# A minibinder on the helical face of a DUF7344 protein

The surface covered by this binder was a stretch of helices and an adjoining loop on a DUF7344 domain-containing protein from Halostagnicola. It offered a tryptophan among small side chains, exposed backbone for hydrogen bonding, and charged residues around the rim.

Target sequence: MSNDAVDPKVIDAVFDVLCKRDRRYALYFLLEHDRVSIQDLGNVVTGWVKADSSEIGHKDDRDTMVTAFRHRHVPLLIESSLVDYDEATESLSLSPCSDDARSLIERACAEETGA

Starting binder, 84 residues: MTKEELKKILEKLLKKIEETPPDETLKISEEEFKEIFGNKMSSIARLPPKIFGKLVRHAFFEELSPKEKEKAKKAIKEVLKELN

Backbone model:
Amino acid sequence: MSNDAVDPKVIDAVFDVLCKRDRRYALYFLLEHDRVSIQDLGNVVTGWVKADSSEIGHKDDRDTMVTAFRHRHVPLLIESSLVDYDEATESLSLSPCSDDARSLIERACAEETGA
Amino acid sequence: MTKEELKKILEKLLKKIEETPPDETLKISEEEFKEIFGNKMSSIARLPPKIFGKLVRHAFFEELSPKEKEKAKKAIKEVLKELN
């Protein structure tokens, strides 16, 4: 067991990902749901963001969010090593490669959602 | 948000889906949205992700095609069963 602090570059990468609500909500959902398609992830995050603002979700909101996930958020999540991506199914799960990153995501989720 | 409050919201939404003919798209107006959810929608967003994820994939959009209605109905019924 390392008695060391987490690598500063890992910390930086985690916070870069977590600084955007859309990416936080995606990661929170992935904590509880294994292997989620980009389409479902975009739909979930759209619904969550809209619900939090007491607004109804529109079809265009879902389409816009899915596009953002496909072209911006998912590439960043992969680059940060936070998710395992299956290109054949276009689906994601949380990567098991860092307990420290998972712990930070779980803590953020507990604070933001009250869970 | 209490279990009873969530049950009431889900029952209203389920009724609205079921009142819409199976082959027609459901469209929920802003007024209907307020009647179903009141001021509790943000409280729903703070539900545990396990419960919220089942619902939000399918159920909380102004427009649901016939296929989307069936998925929403199934998800709502699953959550209602878990709440009992």
């Amino acid at each position: 067991m390392s008695n060391d602090a987490v690598d500063p570059k890992v910390i930086d990468a985690v916070f870069d990902v977590l600084c955007k609500r859309d990416r936080r909500y995606a990661l929170y959902f992935l904590l509880e749901h294994d292997r989620v398609s980009i389409q479902d992830l975009g739909n979930v995050v759209t619904g969550w963001v809209k619900a939090d603002s007491s607004e109804i979700g529109h079809k265009d909101d879902r389409d816009t969010m899915v596009t953002a996930f496909r072209h911006r958020h998912v590439p960043l999540l992969i680059e940060s090593s936070l998710v395992d991506y299956d290109e054949a199914t276009e689906s994601l799960s949380l990567s098991p490669c860092s307990d420290d990153a998972r712990s930070l995501i779980e803590r953020a989720c507990a604070e933001e959602t009250g869970a | 948000m209490t279990k009873e409050e969530l049950k009431k919201i889900l029952e209203k939404l389920l009724k609205k889906i079921e009142e819409t003919p199976p082959d027609e798209t459901l469209k929920i107006s802003e007024e209907e949205f307020k009647e179903i959810f009141g001021n509790k929608m943000s409280s729903i967003a703070r539900l545990p992700p396990k419960i919220f994820g089942k619902l939000v994939r399918h159920a909380f959009f102004e427009e649901l095609s016939p296929k989307e209605k069936e998925k929403a109905k199934k998800a709502i019924k699953e959550v209602l069963k878990e709440l009992n």

All structures were computed, as was every verdict on whether binding rose, fell or held; nothing was measured. Each design added mutations to the working design, meaning the best binder so far.

## The helical face and its rim

With Met41→Thr/Phe52→Met, predicted binding stayed put. Thr41 kept methionine's contacts with target Ala51 and Ser54 and added hydrogen bonds to both. Met52 still met target Trp48 but lost phenylalanine's contact with Ala51. Gains and losses may have cancelled, and the starting binder remained the working design.

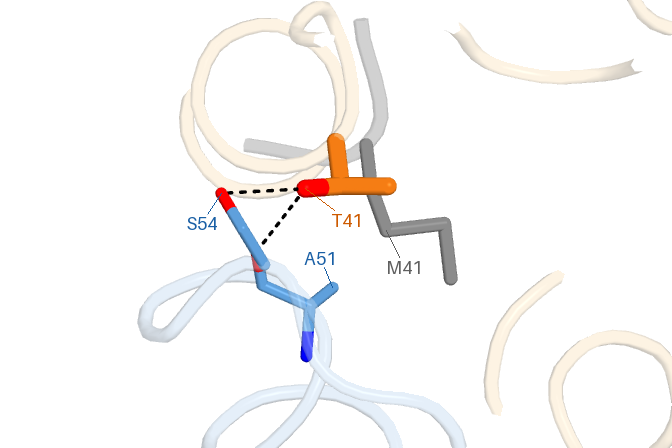
Met41→Thr beside target Ala51 and Ser54, with the old side chain gray, the new one orange and target residues blue. Only one of the repeated predictions is pictured each time, with dashes for its possible hydrogen bonds; the text counts only contacts that most of the models share.

Ala45→Phe/Val56→Leu was predicted to be affinity-neutral and was set aside. Phe45 traded target Ala51 for Tyr25, Trp48, Asp52 and Thr113, while Leu56 kept valine's partners. Binder Pro49 gained a backbone hydrogen bond, but binder Arg57 left target Phe29 and Val44, perhaps offsetting the added contact.

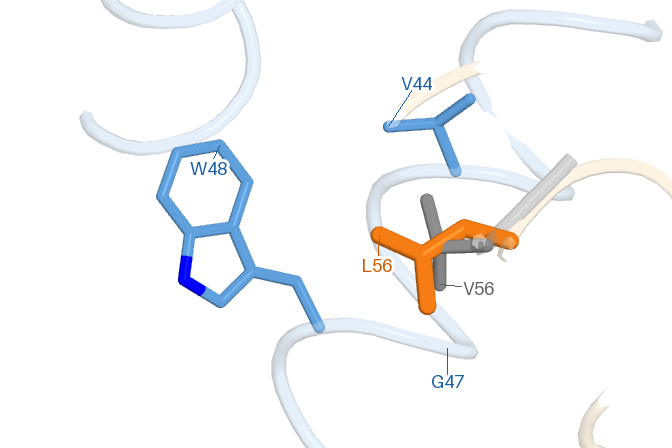
Val56→Leu with target Val44, Gly47 and Trp48.

With Glu68→Asp in place, the modelled target was engaged about as well as by the working design. The shorter acid lost the salt bridge to target Arg62, suggesting that this charge pair contributed little. Glu68 stayed.

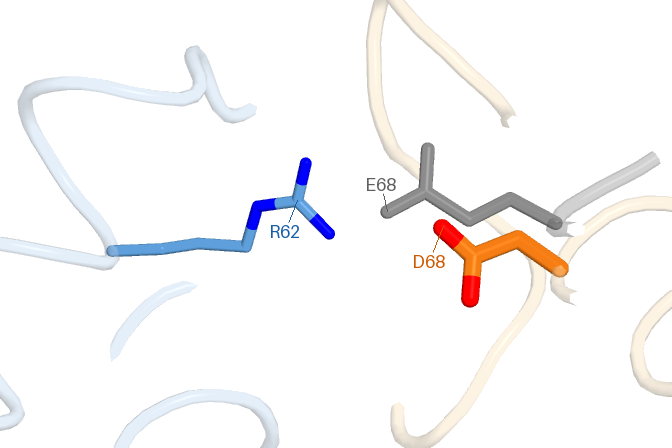
Glu68→Asp near target Arg62.

Predicted binding after Phe52→Tyr/Glu62→Lys deteriorated, and both were discarded. Phe52 had rested against target Trp48 and Ala51, while Glu62 had hydrogen-bonded to target Gly57 and His58. The mutant could not be placed reliably, so its contacts could not show whether the added hydroxyl or the reversed charge was responsible.

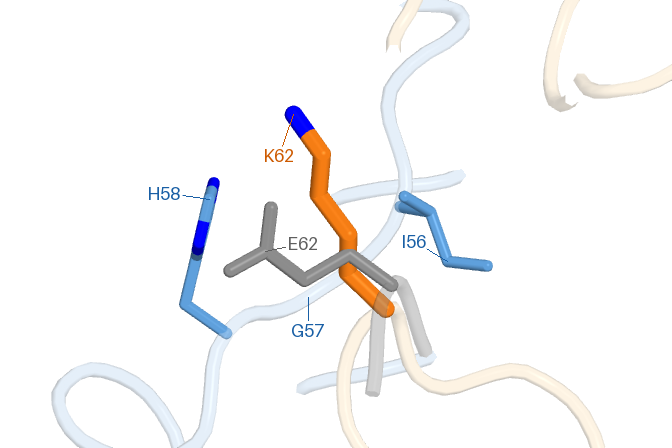
Glu62→Lys alongside target Ile56, Gly57 and His58.

Met41→Phe was expected to make the binder neither tighter nor looser. Methionine had lain against target Ala51 and Ser54, but the new complex was too uncertain to say where the aromatic ring went. Met41 was retained.

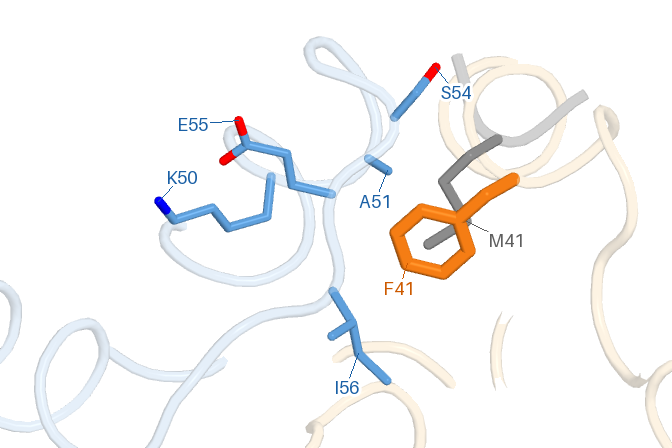
Met41→Phe near target Ala51, Ser54 and Glu55.

## The binder's fourth helix and the loop beyond it

Under His58→Tyr/Ala59→Phe, predicted affinity moved upward, and the pair entered the working design. Neither loop position held a steady target contact before or after, and binder Arg57 lost its contact with target Phe29. The contacts did not explain the gain. The new rings may have steadied the binder's own loop, though neither was tested alone.

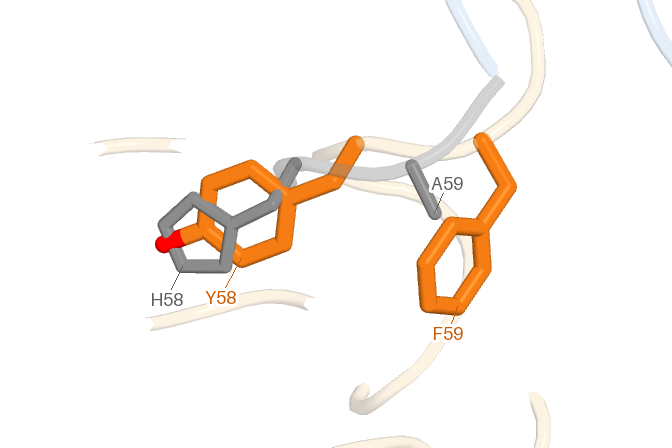
His58→Tyr/Ala59→Phe, with no target residue near enough to draw.

With Pro49→Glu, computed binding held level. Proline, in the fourth helix, had touched target Glu32; glutamate also reached Phe29 and hydrogen-bonded to His33 on the target. Bringing two acids together may have offset those additions, and proline stayed.

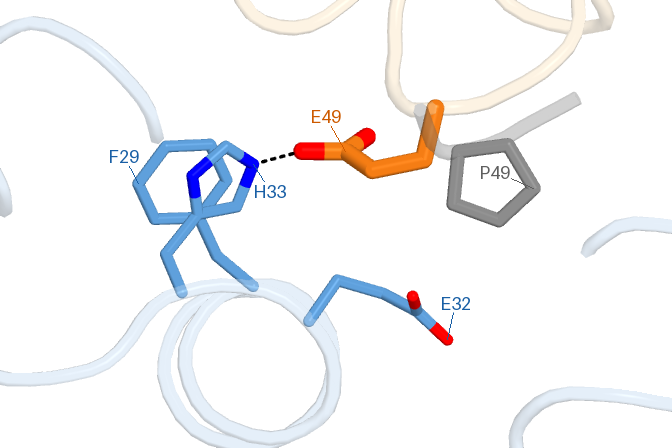
Pro49→Glu with target Phe29, Glu32 and His33.

Val56→Ala was predicted to enhance affinity and was carried forward. Valine had contacted target Val44, Gly47 and Trp48, whereas alanine reached only Val44. However, binder Ala45 gained a backbone hydrogen bond to target Trp48, and binder Pro49 settled against target Trp48 and Cys109. Trimming one side chain plausibly let its neighbours sit closer.

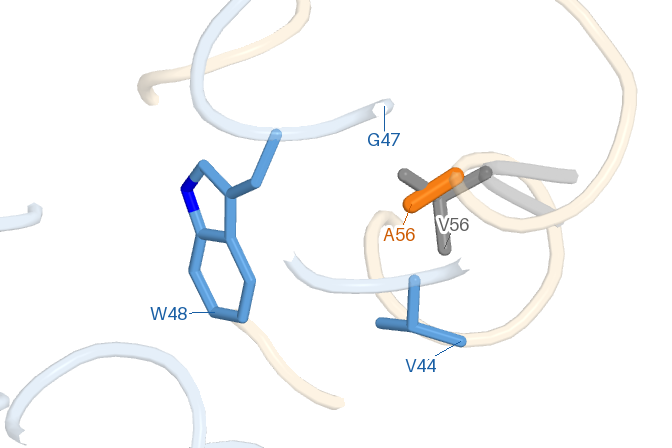
Val56→Ala facing target Val44, Gly47 and Trp48.

With Ala56→Gly in place, predicted engagement matched that of the working design. Alanine's contact with target Val44 gave way to glancing approaches to Asn43, Val44 and Gly47. Smallness seemed to matter more here than the methyl group itself. Ala56 was kept.

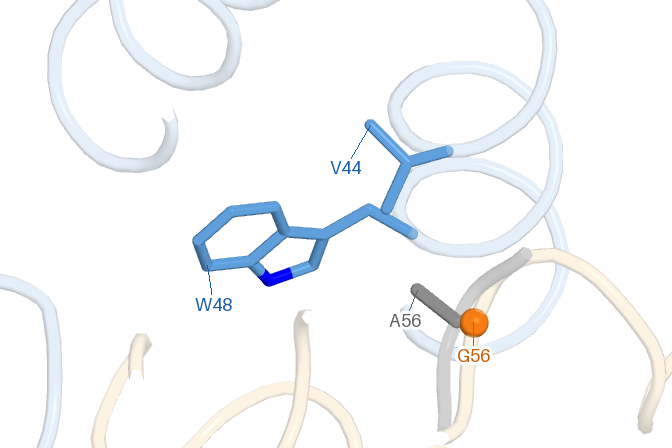
Ala56→Gly facing target Val44 and Trp48.

Modelled binding after Pro49→Met/Phe52→Met improved, and both were adopted. Position 49 kept target Trp48 while exchanging Cys109 and Thr113 for Phe29 and Glu32. Position 52 kept target Trp48 and released Ala51, and binder Ala56 now reached target Gly47 and Trp48. Flexible side chains may have eased the fit around the tryptophan, but this design alone could not divide the credit.

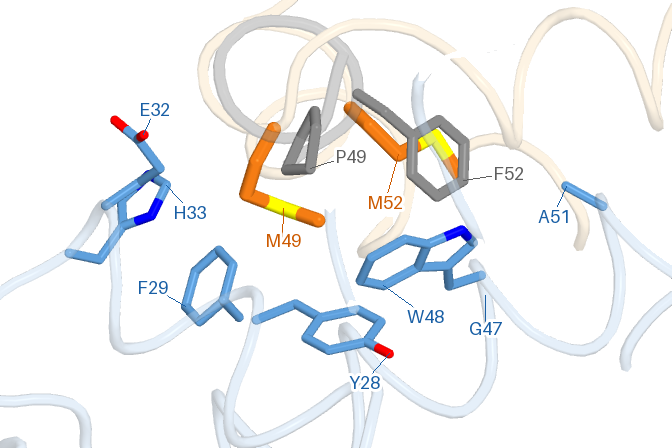
Pro49→Met/Phe52→Met among target Phe29, Glu32, Trp48 and Ala51.

## Around target Trp48 and Asp52

Ala45→His was expected to make a looser binder and was dropped. Alanine, in the third helix, had touched target Ala51 and Asp52 while its backbone hydrogen-bonded to Trp48. Histidine merely leaned on that tryptophan, and binder Arg46 lost its salt bridge to target Asp52. The ring probably disturbed a close local fit.

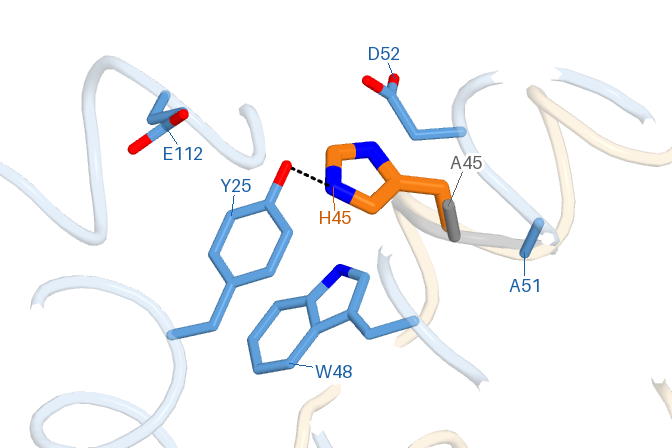
Ala45→His near target Trp48, Ala51 and Asp52.

Under Met49→Pro, predicted affinity moved sharply upward, giving a new working design. The restored proline left target Phe29 and Glu32 and nestled against Tyr28, Trp48 and Cys109, a patch that appeared to suit its compact, rigid ring. Only Phe52→Met now remained from the earlier double mutation, pointing to Met52 as its useful half. That benefit had not appeared alongside Thr41 in the starting binder, so it probably depended on context.

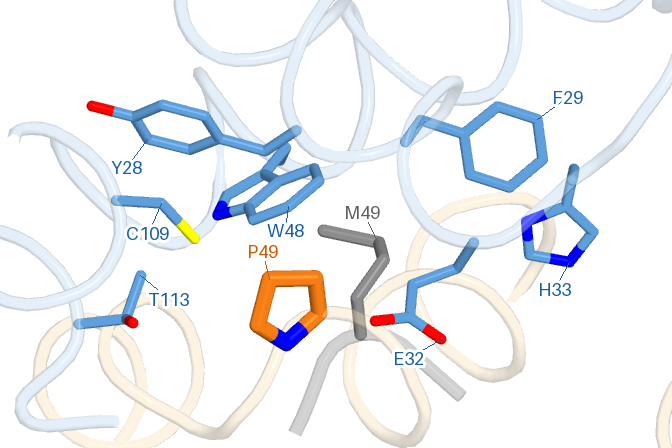
Met49→Pro with target Tyr28, Phe29, Glu32, Trp48 and Cys109.

With Arg46→Glu, computed binding went down. Arginine's salt bridge to target Asp52 disappeared, and glutamate only grazed target Glu112, Thr113 and Gly114. A negative charge was probably ill suited to this acidic neighbourhood, and Arg46 stayed.

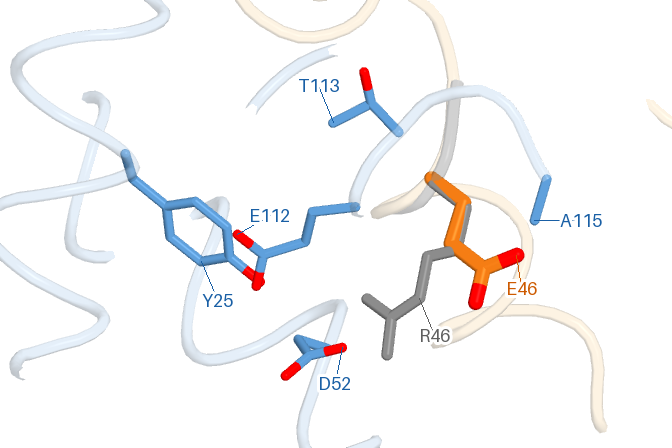
Arg46→Glu near target Asp52, Glu112 and Thr113.

## Backbone pairing and the loop contacts

Ser42→Pro/Arg57→Lys was predicted to be neutral for affinity and was not adopted. Proline, which has no amide hydrogen, lost serine's backbone hydrogen bond with target Ala51. Lysine preserved arginine's interactions with the target: the Asp40 salt bridge, the Val44 contact and the backbone hydrogen bond to Arg62. Either positive side chain seemed adequate there.

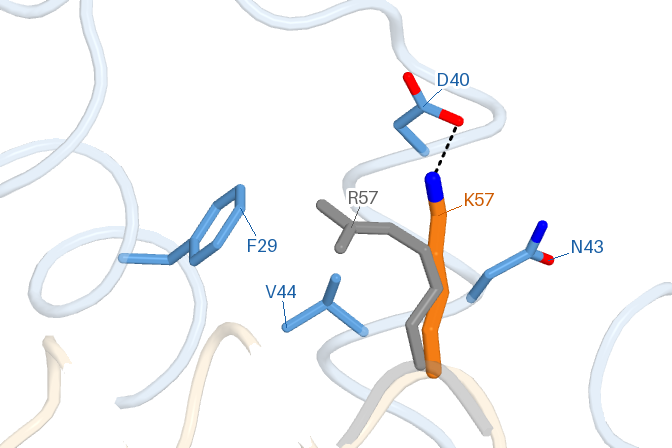
Arg57→Lys beside target Asp40, Asn43 and Val44.

With Tyr58→Phe/Phe61→Ala in place, predicted engagement was far worse, and the pair was rejected. Position 58 still had no steady target contact. Phe61 had covered target Thr46, Gly47, Gly57 and Arg62, a surface alanine scarcely reached, and binder Arg57 also lost its salt bridge. Glycines leave room for a ring to lie against backbone, so losing Phe61 was the likelier cause, although it was not isolated.

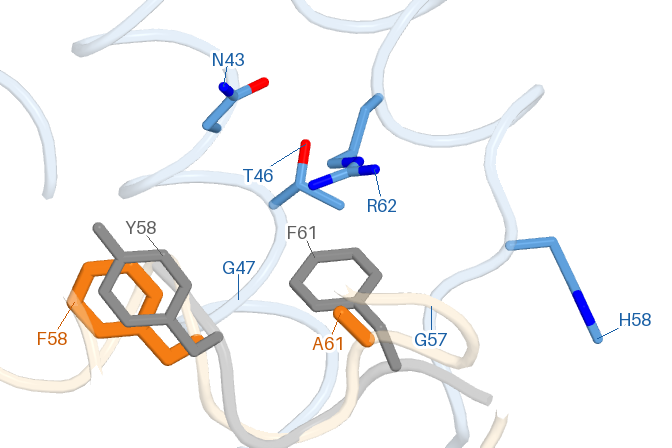
Tyr58→Phe/Phe61→Ala with target Thr46, Gly47, Gly57 and Arg62.

## The third helix and its neighbours

Predicted binding after Pro49→Arg deteriorated, so proline remained. Arginine kept proline's partners and added a contact with target Leu31, a salt bridge to Glu32 and a hydrogen bond to the Ala115 backbone. These extra contacts did not explain the decline. Ordering a long, charged chain and stripping away its water may have cost more than they returned.

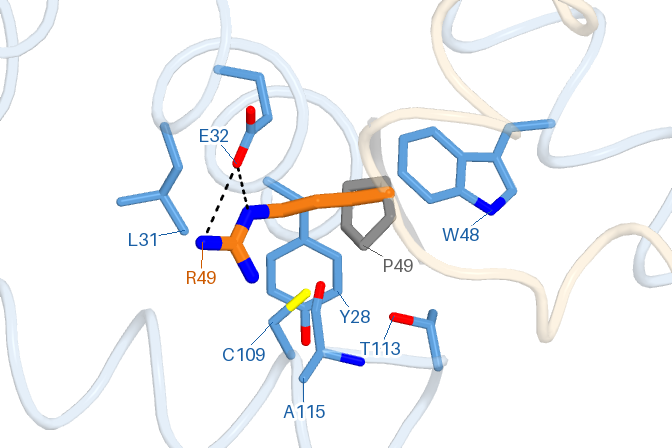
Pro49→Arg among target Tyr28, Glu32, Trp48, Cys109 and Ala115.

Arg46→Ile/Leu47→Arg was expected to make a much looser binder and was discarded. Isoleucine could not maintain the salt bridge to target Asp52, and position 47 only brushed target Thr113 with either side chain. Moving the positive charge along by one residue apparently did not replace the bridge, though losing leucine may also have hurt.

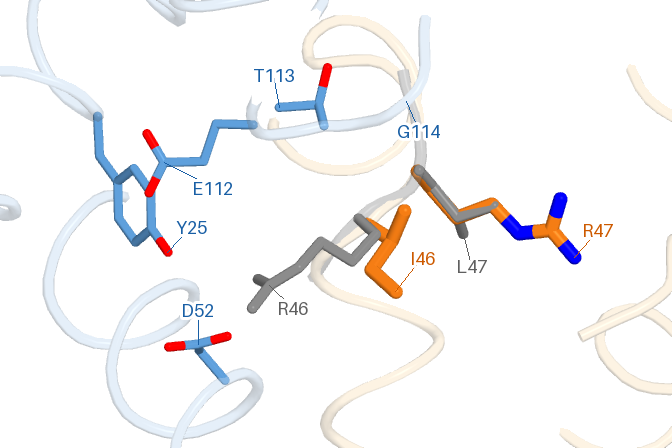
Arg46→Ile/Leu47→Arg near target Asp52, Glu112 and Thr113.

Under Ala45→Val, computed affinity moved steeply downward, and alanine was retained. Valine still touched target Ala51 and Asp52 but lost the backbone hydrogen bond to Trp48. Binder Ser42 lost its hold on target Ala51 and Asp52, and binder Pro49 left target Tyr28. Branching so near the backbone may have wedged the surfaces apart.

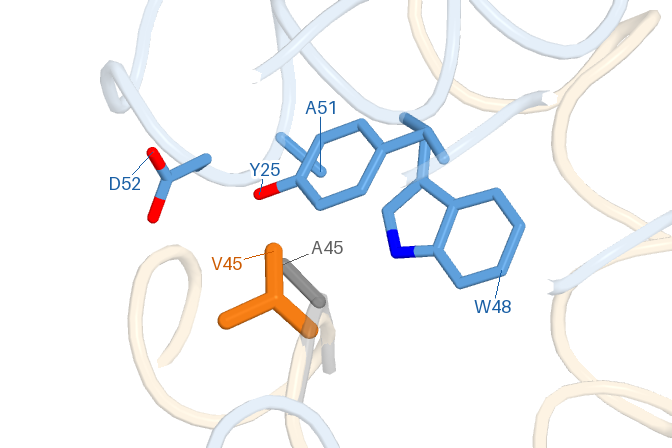
Ala45→Val with target Tyr25, Trp48, Ala51 and Asp52.

With Ala45→Val/Glu62→Phe, predicted binding fell a long way, and neither was kept. Val45 again lacked the backbone hydrogen bond, and binder Arg46 lost its salt bridge. Phe62 preserved backbone pairing with target Gly57 and touched Ile56, but gave up the hydrogen bond to target His58. Valine alone had caused a large drop, so the effect of Phe62 remained unclear.

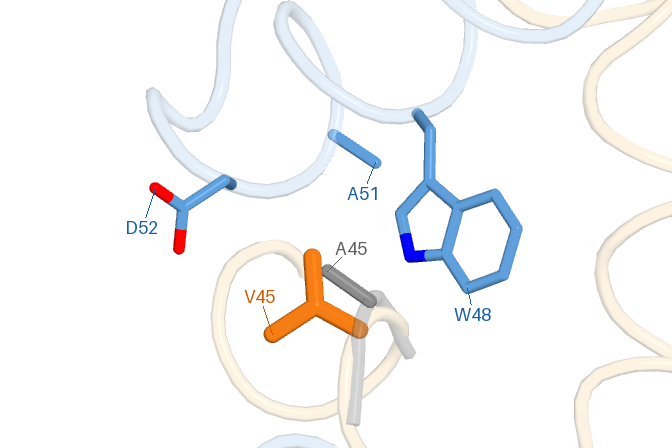
Ala45→Val beside target Trp48, Ala51 and Asp52.

## What this surface wants from a binder

The best design was the one obtained when Pro49 was restored. It carried Phe52→Met/Val56→Ala/His58→Tyr/Ala59→Phe, had a confidently modelled interface, and was predicted to bind far better than the starting binder.

Final sequence: MTKEELKKILEKLLKKIEETPPDETLKISEEEFKEIFGNKMSSIARLPPKIMGKLARYFFFEELSPKEKEKAKKAIKEVLKELN

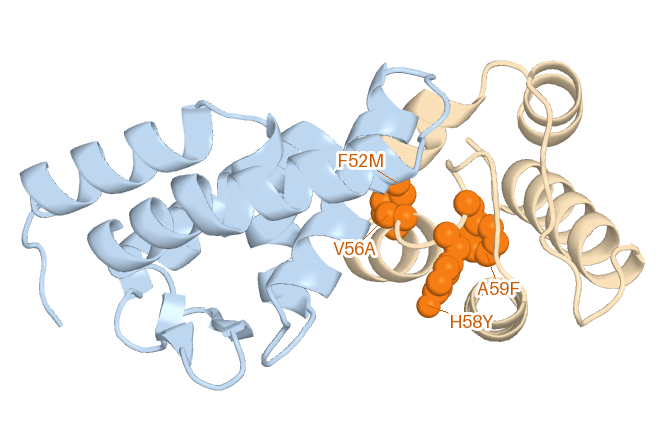
The whole final complex, with the target pale blue, the binder pale orange and side chains that differ from the start as orange spheres.

The predictions favored a close fit around target Trp48, built from binder Ala45, a compact Pro49, a flexible Met52 and a small residue at 56. Beside this core, they favored binder Arg46 opposite target Asp52. In the binder's loop, the preferred arrangement had a positive residue at 57 near target Asp40, the Phe61 ring over target Gly47 and Gly57, and Glu62 hydrogen-bonded to the target loop. Binder Tyr58 and Phe59 helped as a pair without steady target contact, while positions 41 and 68 tolerated the changes tried.

The predictions disfavored arginine at binder position 49 and every design that removed Arg46 or Phe61. They also disfavored valine or histidine at 45 once its backbone bond to target Trp48 had formed. Phenylalanine there had been tolerated earlier alongside Leu56, so size alone was not the rule. Overall, they rewarded a snug fit around the tryptophan more consistently than longer side chains reaching for new partners.